# Reading the Interface of a Minibinder Against a Bacterial HEPN-Domain Protein

The target is a RiboL-PSP-HEPN domain-containing protein from Bacillales.

Target sequence: MPKSSAKDFATEMYYEGLYFAEKSKNEEELTLKRRFSRYAIISYATSFEALLNYYLRKETSELKGNQYKDVFNYLEYGRPRYEPPHILNTVRSKLELLGKLTKGDSVAVIKSDAFHTFEEDVIHLRNNILHYAHGNFSEVYGETLHRSAAKGAVATQNLLAEMKEQLNVIPPTFFGVMKRQTNE

Starting minibinder sequence: DEELDRQLDAIQLFMNGFDPEVIEAVKALVRGEELSQEQLDAIRTFLAENEVGALFKEGAEELIAEQS

Computed backbone of the complex, before any changes:
Amino acid sequence: MPKSSAKDFATEMYYEGLYFAEKSKNEEELTLKRRFSRYAIISYATSFEALLNYYLRKETSELKGNQYKDVFNYLEYGRPRYEPPHILNTVRSKLELLGKLTKGDSVAVIKSDAFHTFEEDVIHLRNNILHYAHGNFSEVYGETLHRSAAKGAVATQNLLAEMKEQLNVIPPTFFGVMKRQTNE
Amino acid sequence: DEELDRQLDAIQLFMNGFDPEVIEAVKALVRGEELSQEQLDAIRTFLAENEVGALFKEGAEELIAEQS
Repeated sequence: MPKSSAKDFATEMYYEGLYFAEKSKNEEELTLKRRFSRYAIISYATSFEALLNYYLRKETSELKGNQYKDVFNYLEYGRPRYEPPHILNTVRSKLELLGKLTKGDSVAVIKSDAFHTFEEDVIHLRNNILHYAHGNFSEVYGETLHRSAAKGAVATQNLLAEMKEQLNVIPPTFFGVMKRQTNE
Repeated sequence: DEELDRQLDAIQLFMNGFDPEVIEAVKALVRGEELSQEQLDAIRTFLAENEVGALFKEGAEELIAEQS
């Protein structure tokens, strides 16, 4: 299988989110509309988590000594050789670690409207889709599903913009859908 | 250029439902084409009237600034 970085995968899944959100927007048959909406939400969540892993692998690879070596080893080599450290269990704990590694303000990111919107419209819904129980019926089958899918691209951009400002990360150009000039 | 083609497809998907002339103007901007004042004003109006996401807005404003 071809080798691809977590950044390349994150970019591809963001494109898939755009694709399925567009299909959902144009779909009038409710069963298909829900299907496309769920795929869009799953795609955006997957994209963001892969991008977080990319940033964390990059930052931990640059550390001297053995601090966070378990994080780097898992992100680089994976199972079965390495098990995921607990600090990688949630988006919030990953953001907290990234803030520590970049000497940025992860608290500002987590408290931002951008994070609240992304957590509500993308991460929470993705979790309910993947771990369905009747208690989340209204979220997985309801009208808010389609609205959340339609907002997913902007929600992702706004969260990445907050991370760029507060954590000194560089979002991939594809997430902004505009080509960014570099000094070459 | 495969990356540029992906960006243009993403722009089309992201802007679906908006004025086709504005969509084509944004695509031309990303290609590095010289835009007319009318095209630039149309993009500026679109950015002002719509919630397009912070990274999209920043990128578009930077490219518009490079046109002058």

The structures and effects described here were all computed by a structure prediction model, and none has been confirmed by experiment.

## 1. Leu29→Met + Glu66→Asp

The first variant carried two substitutions. Leu29, on the binder's second helix, made only slight contact with the target's Met178. Glu66, near the end of the fourth helix, had no lasting contact with the target.

Predicted binding was far weaker, so the starting design remained the parent sequence. The model gave no reliable placement for the variant, so neither substitution can be singled out. The modest contacts of the old residues don't explain so large a drop.

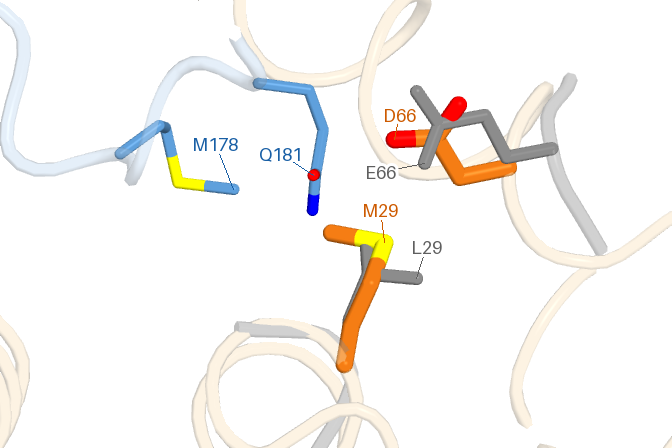
Leu29→Met and Glu66→Asp, with the old side chains in gray, the new ones in orange and the target's Met178 and Gln181 in blue. These views use one predicted model apiece and draw its polar contacts as dashes; only those that persist from model to model count as bonds in the text.

## 2. Phe56→Leu

Phe56 sits on the binder's fourth helix. Its side chain packed against the target's Met178, while its backbone hydrogen-bonded to the target's Gln157.

By the score, the variant was greatly inferior, and the parent sequence stayed unchanged. No trustworthy pose came with it. Leu is also nonpolar, but it is smaller and lacks the aromatic ring, so it probably filled this spot less well.

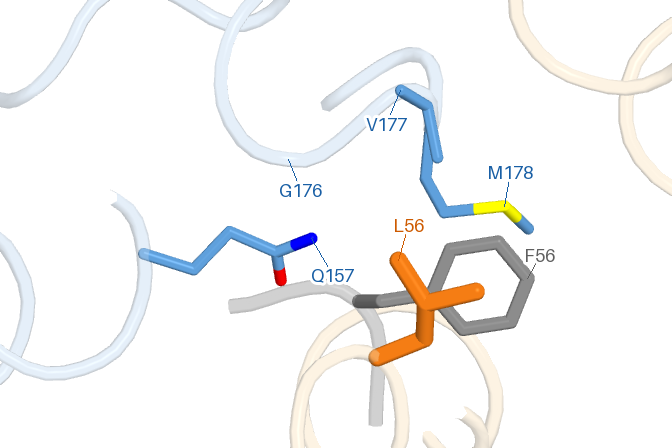
Phe56→Leu near the target's Gln157, Gly176, Val177 and Met178.

## 3. Glu2→Asp + Asp9→Gln

Both substitutions fell at the binder's N-terminal end, Glu2 just before the first helix and Asp9 within it. Neither old residue had a steady contact with the target.

This variant was more likely to bind, by the model, and it became the new parent sequence, carrying Asp2 and Gln9. Gln9 lightly touched the target's Tyr15, perhaps because its side chain is longer than that of Asp. Nearby, the binder's Asp1 formed a salt bridge with the target's Arg180, and Gln7 gained packing on Thr173 and a hydrogen bond to the backbone of Met178. The salt bridge from the binder's Glu58 to the target's Lys164 was lost. The two substitutions can't be credited separately.

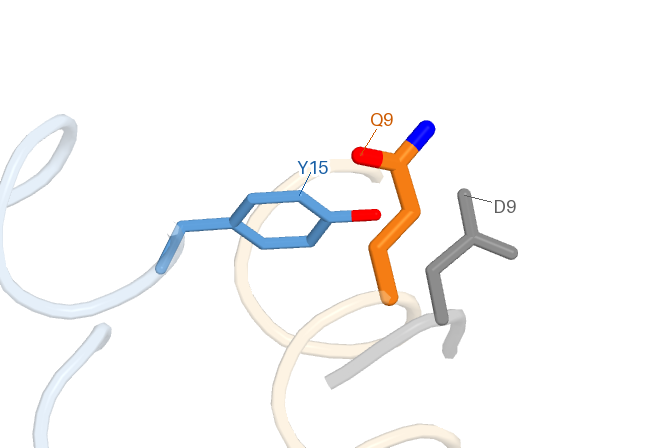
Asp9→Gln beside the target's Tyr15.

## 4. Ile11→Glu

Ile11, on the binder's first helix, made slight contact with the target's Val177.

Predicted binding was much weaker, and Ile11 was kept. The model found no dependable pose. Glu brings a negative charge to a place held by a nonpolar side chain, which is a likely cause, though the small contact with Val177 can't account for the whole effect.

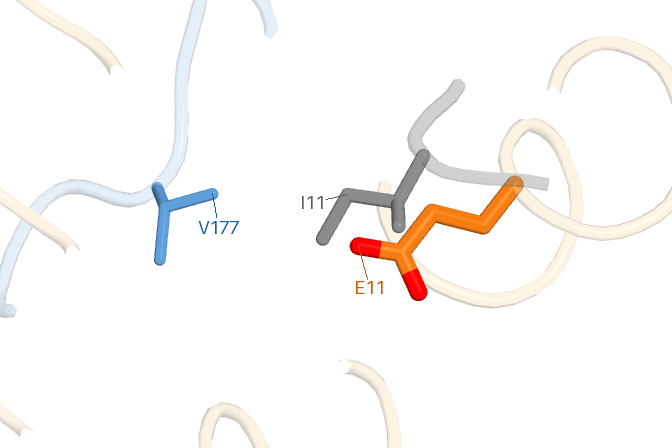
Ile11→Glu near the target's Val177.

## 5. Gln7→Glu

Gln7, also on the first helix, packed against the target's Thr173. Its side chain hydrogen-bonded to the backbone of Thr173, Gly176 and Met178.

The variant was less likely to bind, by the model, and the parent sequence kept Gln7. Glu7 still hydrogen-bonded to the target's backbone, now at Gly176 and Val177, and it packed against Phe175. The salt bridge between the binder's Asp1 and the target's Arg180 disappeared, while the one between Glu58 and Lys164 returned. Glu is close to Gln in size but carries a charge, which may suit this spot less well.

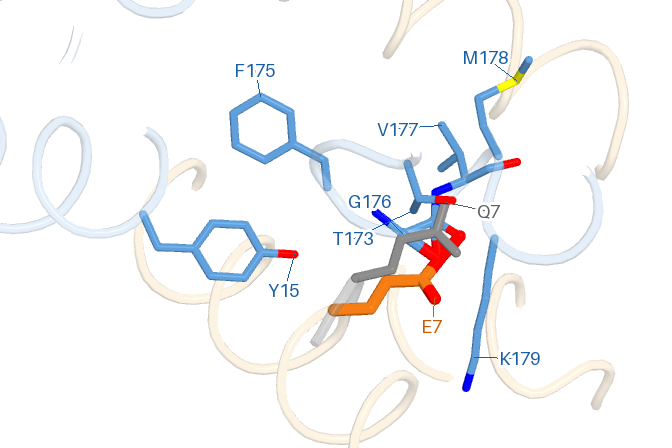
Gln7→Glu among the target's Tyr15, Thr173, Phe175, Gly176, Val177, Met178 and Lys179.

## 6. Gln7→Leu

The same position was changed again, this time to a nonpolar residue of similar size. The parent's Gln7 still had its packing on Thr173 and its hydrogen bonds to the target's backbone.

The score placed this variant far below the parent sequence, which again kept Gln7. No reliable pose emerged. Leu's side chain can't form hydrogen bonds, so losing those made by Gln7 is the likely reason.

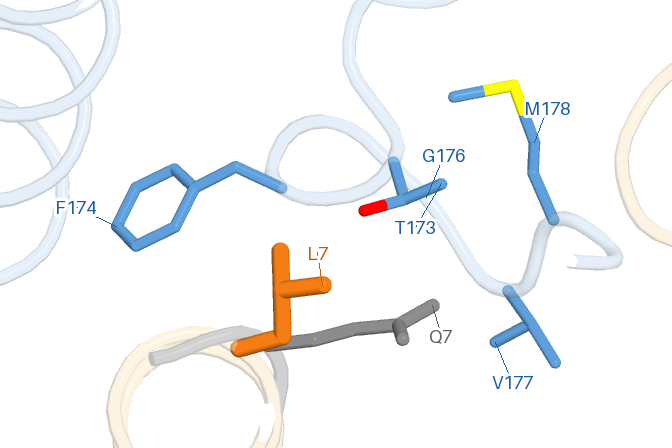
Gln7→Leu near the target's Thr173, Phe174, Gly176, Val177 and Met178.

## 7. Ala10→Met

Ala10 lies on the first helix, where its small side chain rested against the target's Phe174.

Predicted binding fell sharply, and Ala10 was retained. Met10 reached the target's Tyr15 and Gly176, and the binder's Val26, Val30 and Phe56 all gained contact with Met178. In exchange, Asp1 lost its salt bridge with Arg180, Gln7 its hydrogen bond to the backbone of Met178, and Phe14 its packing on Leu18. The longer side chain was probably too large for the parent's arrangement.

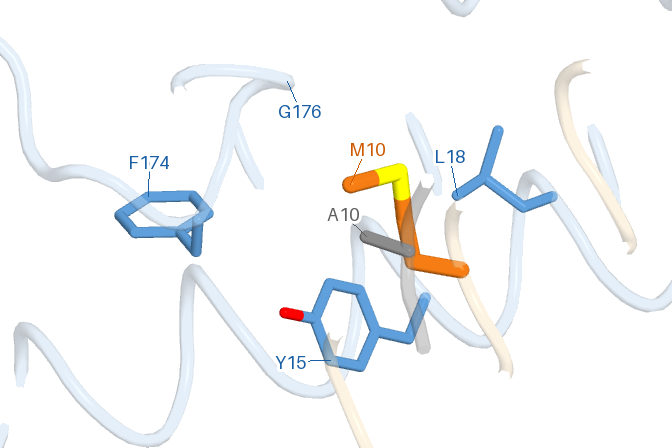
Ala10→Met near the target's Tyr15, Leu18, Phe174 and Gly176.

## 8. Leu4→Asp + Phe56→Leu

Leu4, on the first helix, made slight contact with the target's Arg180. Phe56 packed against Val177 and kept its backbone hydrogen bond to Gln157.

The double variant was much inferior by the score, and both old residues stayed. Asp4 met the target's Gln181, partly through a backbone hydrogen bond. Leu56 kept the bond to Gln157, added one to the backbone of Gly176, and packed against Met178. The binder's Asp1 lost its salt bridge with Arg180. Phe56→Leu had already done badly alone in the starting design, so the loss of the larger aromatic side chain probably contributed; the share due to Asp4 is unknown.

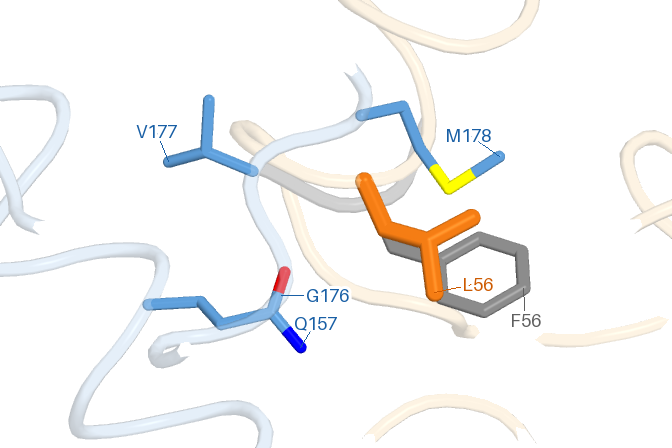
Phe56→Leu, made together with Leu4→Asp, near the target's Gln157, Gly176, Val177 and Met178.

## 9. Leu13→Ala

Leu13, on the first helix, packed against the target's Tyr15 and Leu18.

The model rated this variant far less likely to bind, and Leu13 was kept. Ala13 had no steady contact with the target, and the whole binder shifted. Gln7 lost its packing on Thr173 and its hydrogen bond to the backbone of Gly176, and Ala10 came away from Phe174. Ala is probably too small to replace Leu's nonpolar contacts.

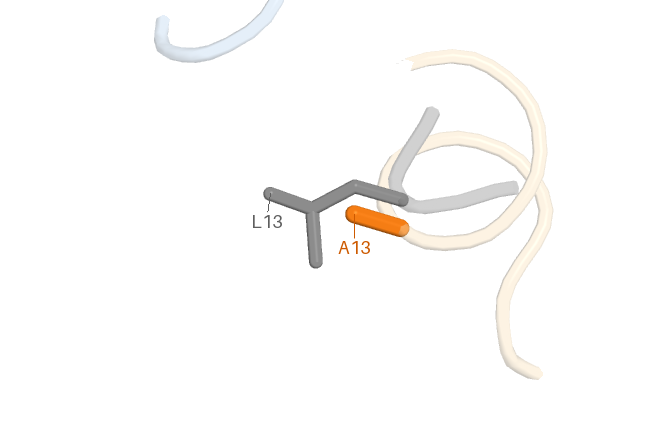
Leu13→Ala, with the old binder laid onto the new pose and no target residue close enough to be drawn.

## 10. Ala10→Phe + Ala54→Leu

Ala10 again rested on the target's Phe174. Ala54, on the fourth helix, packed against Asn158 and hydrogen-bonded to it through its backbone.

Predicted binding was weaker, so neither substitution was carried forward. Phe10 touched many target residues: Tyr14, Tyr15, Leu18, Phe175 and Gly176. Leu54 kept both contacts with Asn158 and added Ala161. Yet Gln7 lost its packing on Thr173 and its hydrogen bond to the backbone of Met178. A bulky residue at position 10 may have disturbed its neighbors, but the effect of Leu54 wasn't isolated.

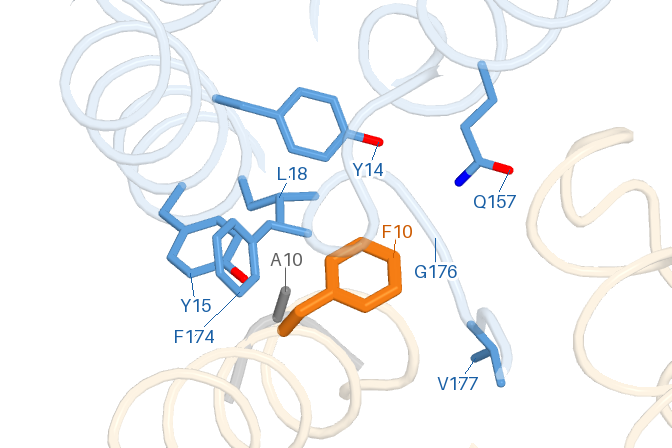
Ala10→Phe, made together with Ala54→Leu, among the target's Tyr14, Tyr15, Leu18, Gln157, Phe174, Gly176 and Val177.

## 11. Gln9→Leu + Leu55→Arg

Gln9 lightly touched the target's Tyr15. Leu55, on the fourth helix, was far more engaged, packing against Gln157, Leu160, Ala161, Pro171, Phe175 and Met178.

By the score, the variant was vastly inferior, and the parent sequence kept both residues. The model offered no pose worth trusting. Putting a large, charged Arg among mostly nonpolar neighbors is a plausible cause, though Leu9 may have played a part.

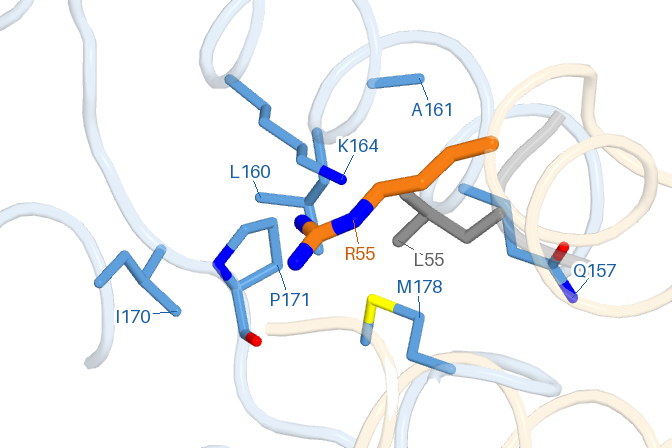
Leu55→Arg, made together with Gln9→Leu, near the target's Gln157, Leu160, Ala161, Lys164, Ile170, Pro171 and Met178.

## 12. Leu4→Tyr

Position 4 came up again, with Leu4 still only grazing the target's Arg180.

Predicted binding was stronger, and Tyr4 joined Asp2 and Gln9 in the new parent sequence. Tyr4 packed against the target's Met178, Lys179 and Arg180, and its side chain hydrogen-bonded to the backbone of Arg180. The binder's Glu3 and Gln7 gained contact with Met178, and Arg6 with Tyr15. Asp1's salt bridge with Arg180 was lost, as was Gln7's hydrogen bond to the backbone of Met178. Tyr is large, aromatic and able to hydrogen-bond, which probably made up for those losses.

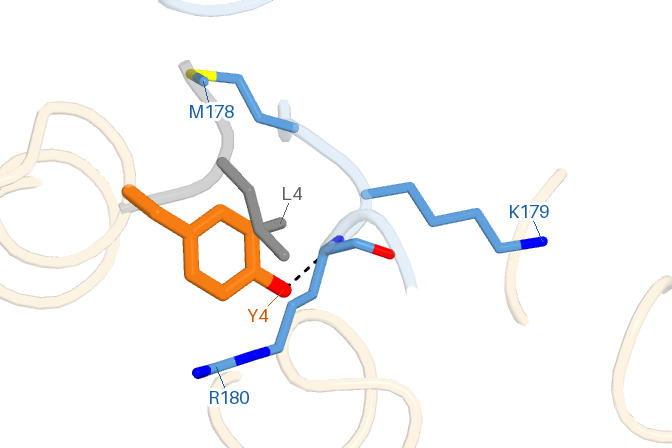
Leu4→Tyr beside the target's Met178, Lys179 and Arg180.

## 13. Arg6→Trp + Ala54→Asn

Arg6, on the first helix, packed against the target's Tyr15 and Phe174. Ala54 still packed against Asn158 and held its backbone hydrogen bond there.

The variant was far less likely to bind, by the model, and the parent sequence stood. Trp6 and Asn54 kept the same partners as the residues they replaced. The binder's Asn16 even gained a hydrogen bond to Glu22, while Glu3 lost contact with Met178. These contacts don't explain the size of the drop.

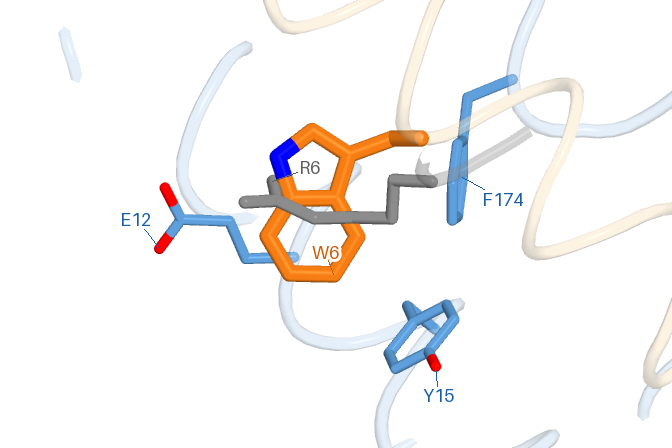
Arg6→Trp, made together with Ala54→Asn, near the target's Glu12, Tyr15 and Phe174.

## 14. Leu13→Ser + Gly53→Ser

Leu13 now packed against the target's Tyr15, Leu18, Tyr19 and Glu22. Gly53, in the loop before the fourth helix, lightly touched Val154, Gln157 and Asn158.

Predicted binding was much weaker, and both residues were kept. The variant had no dependable pose. Ser is small and polar, so it probably can't replace Leu13's packing, in line with the earlier result for Ala. Ser53 was not tested alone.

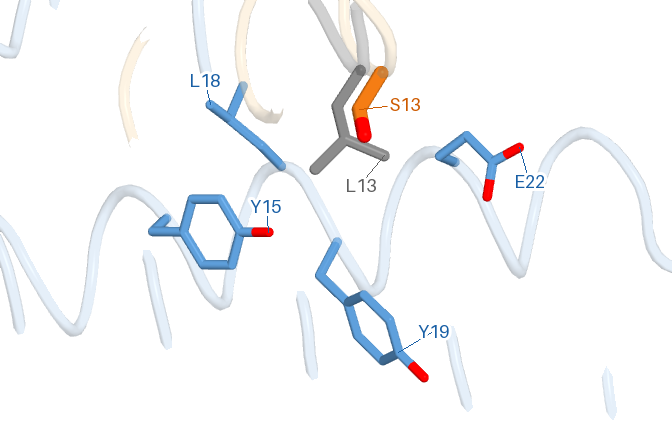
Leu13→Ser, made together with Gly53→Ser, near the target's Tyr15, Leu18, Tyr19 and Glu22.

## 15. Val30→Tyr + Phe56→Asp

Val30, on the second helix, packed against the target's Val177 and shared a backbone hydrogen bond with Arg180. Phe56 also packed against Val177, with its backbone bonded to Gln157.

The score put this variant far behind the parent sequence, which was left as it was. No reliable placement was found. Asp56 is small and charged where a large nonpolar side chain had packed, a likely problem, but Tyr30 could also have contributed.

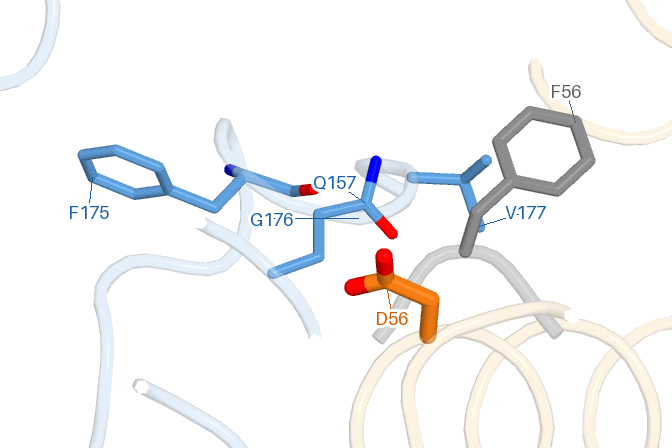
Phe56→Asp, made together with Val30→Tyr, near the target's Gln157, Phe175, Gly176 and Val177.

## 16. Ala10→Asn

Ala10 now packed against both Tyr15 and Phe174 of the target.

The variant was greatly inferior by the score, and Ala10 stayed. Asn10 touched Tyr15 and Leu18 but no longer Phe174, and the binder's Leu13 lost Tyr19. Asn is larger than Ala and polar, and either trait may have fitted poorly here.

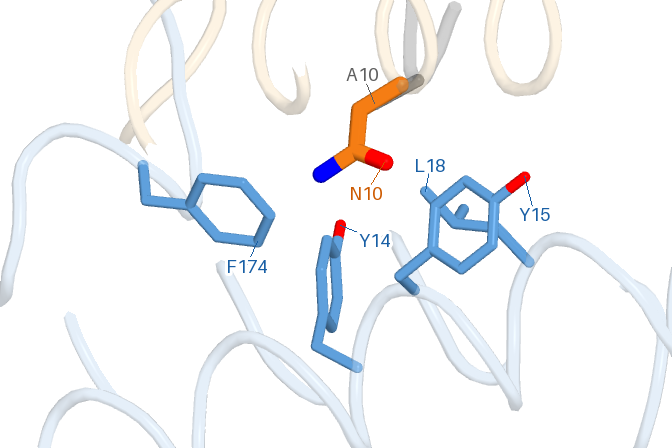
Ala10→Asn near the target's Tyr14, Tyr15, Leu18 and Phe174.

## 17. Arg31→Ser

Arg31, at the end of the second helix, made slight contact with the target's Arg180.

Predicted binding was far weaker, and Arg31 was kept. Ser31 had no steady contact with the target. Losing so slight a contact doesn't explain so large an effect.

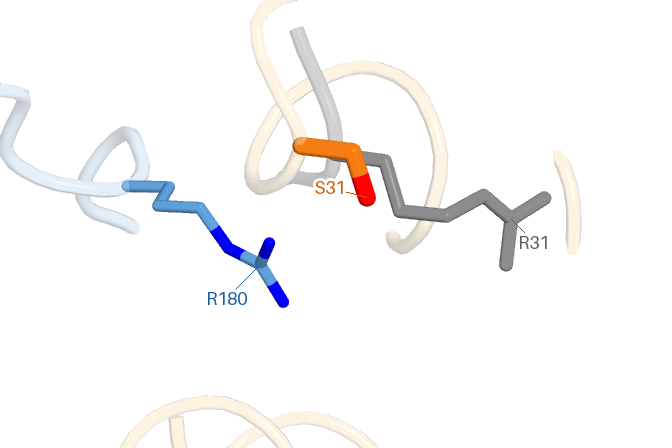
Arg31→Ser near the target's Arg180.

## The final design

The best design was the parent sequence from variant 12, with Asp2, Tyr4 and Gln9. Its predicted binding was far stronger than that of the starting design, and its modelled interface was confident.

Final minibinder sequence: DDEYDRQLQAIQLFMNGFDPEVIEAVKALVRGEELSQEQLDAIRTFLAENEVGALFKEGAEELIAEQS

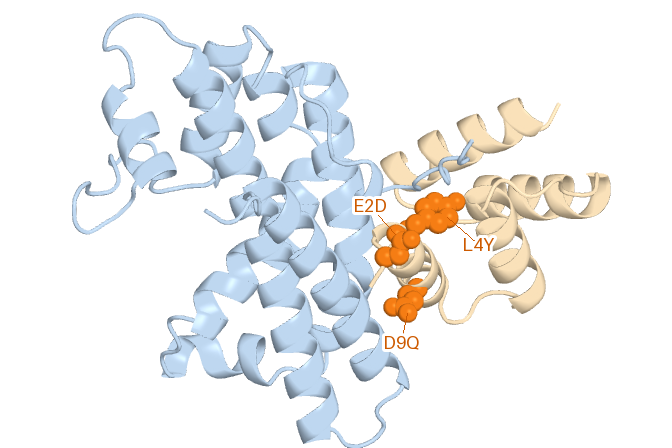
The whole final complex, with the target in pale blue, the binder in pale orange and the side chains that differ from the start as orange spheres.

## What this target wants from a binder

The predictions favor a nonpolar core on two binder helices. On the first, Leu13 should stay a large nonpolar residue: Ala failed alone, and Ser failed alongside another change. Ala10 should stay small, since Met and Asn did poorly alone and Phe did so in a pair. On the fourth, Phe56 looks best left aromatic, as Leu was much worse alone. Leu55 sits among mostly nonpolar target residues, and a charge there is best avoided, though Arg was tested only in a pair.

Around that core, polar groups matter. Position 7 favors Gln, a neutral side chain that hydrogen-bonds to the target's backbone; Glu was worse and Leu far worse. Position 4 favors Tyr, which packs along Met178 to Arg180 and also hydrogen-bonds. Gln9 is promising, but it arrived together with Asp2.

Light contact is no license to change a residue: Ile11→Glu and Arg31→Ser both brought large predicted losses. Nor do more contacts promise a better design, as Phe10 showed.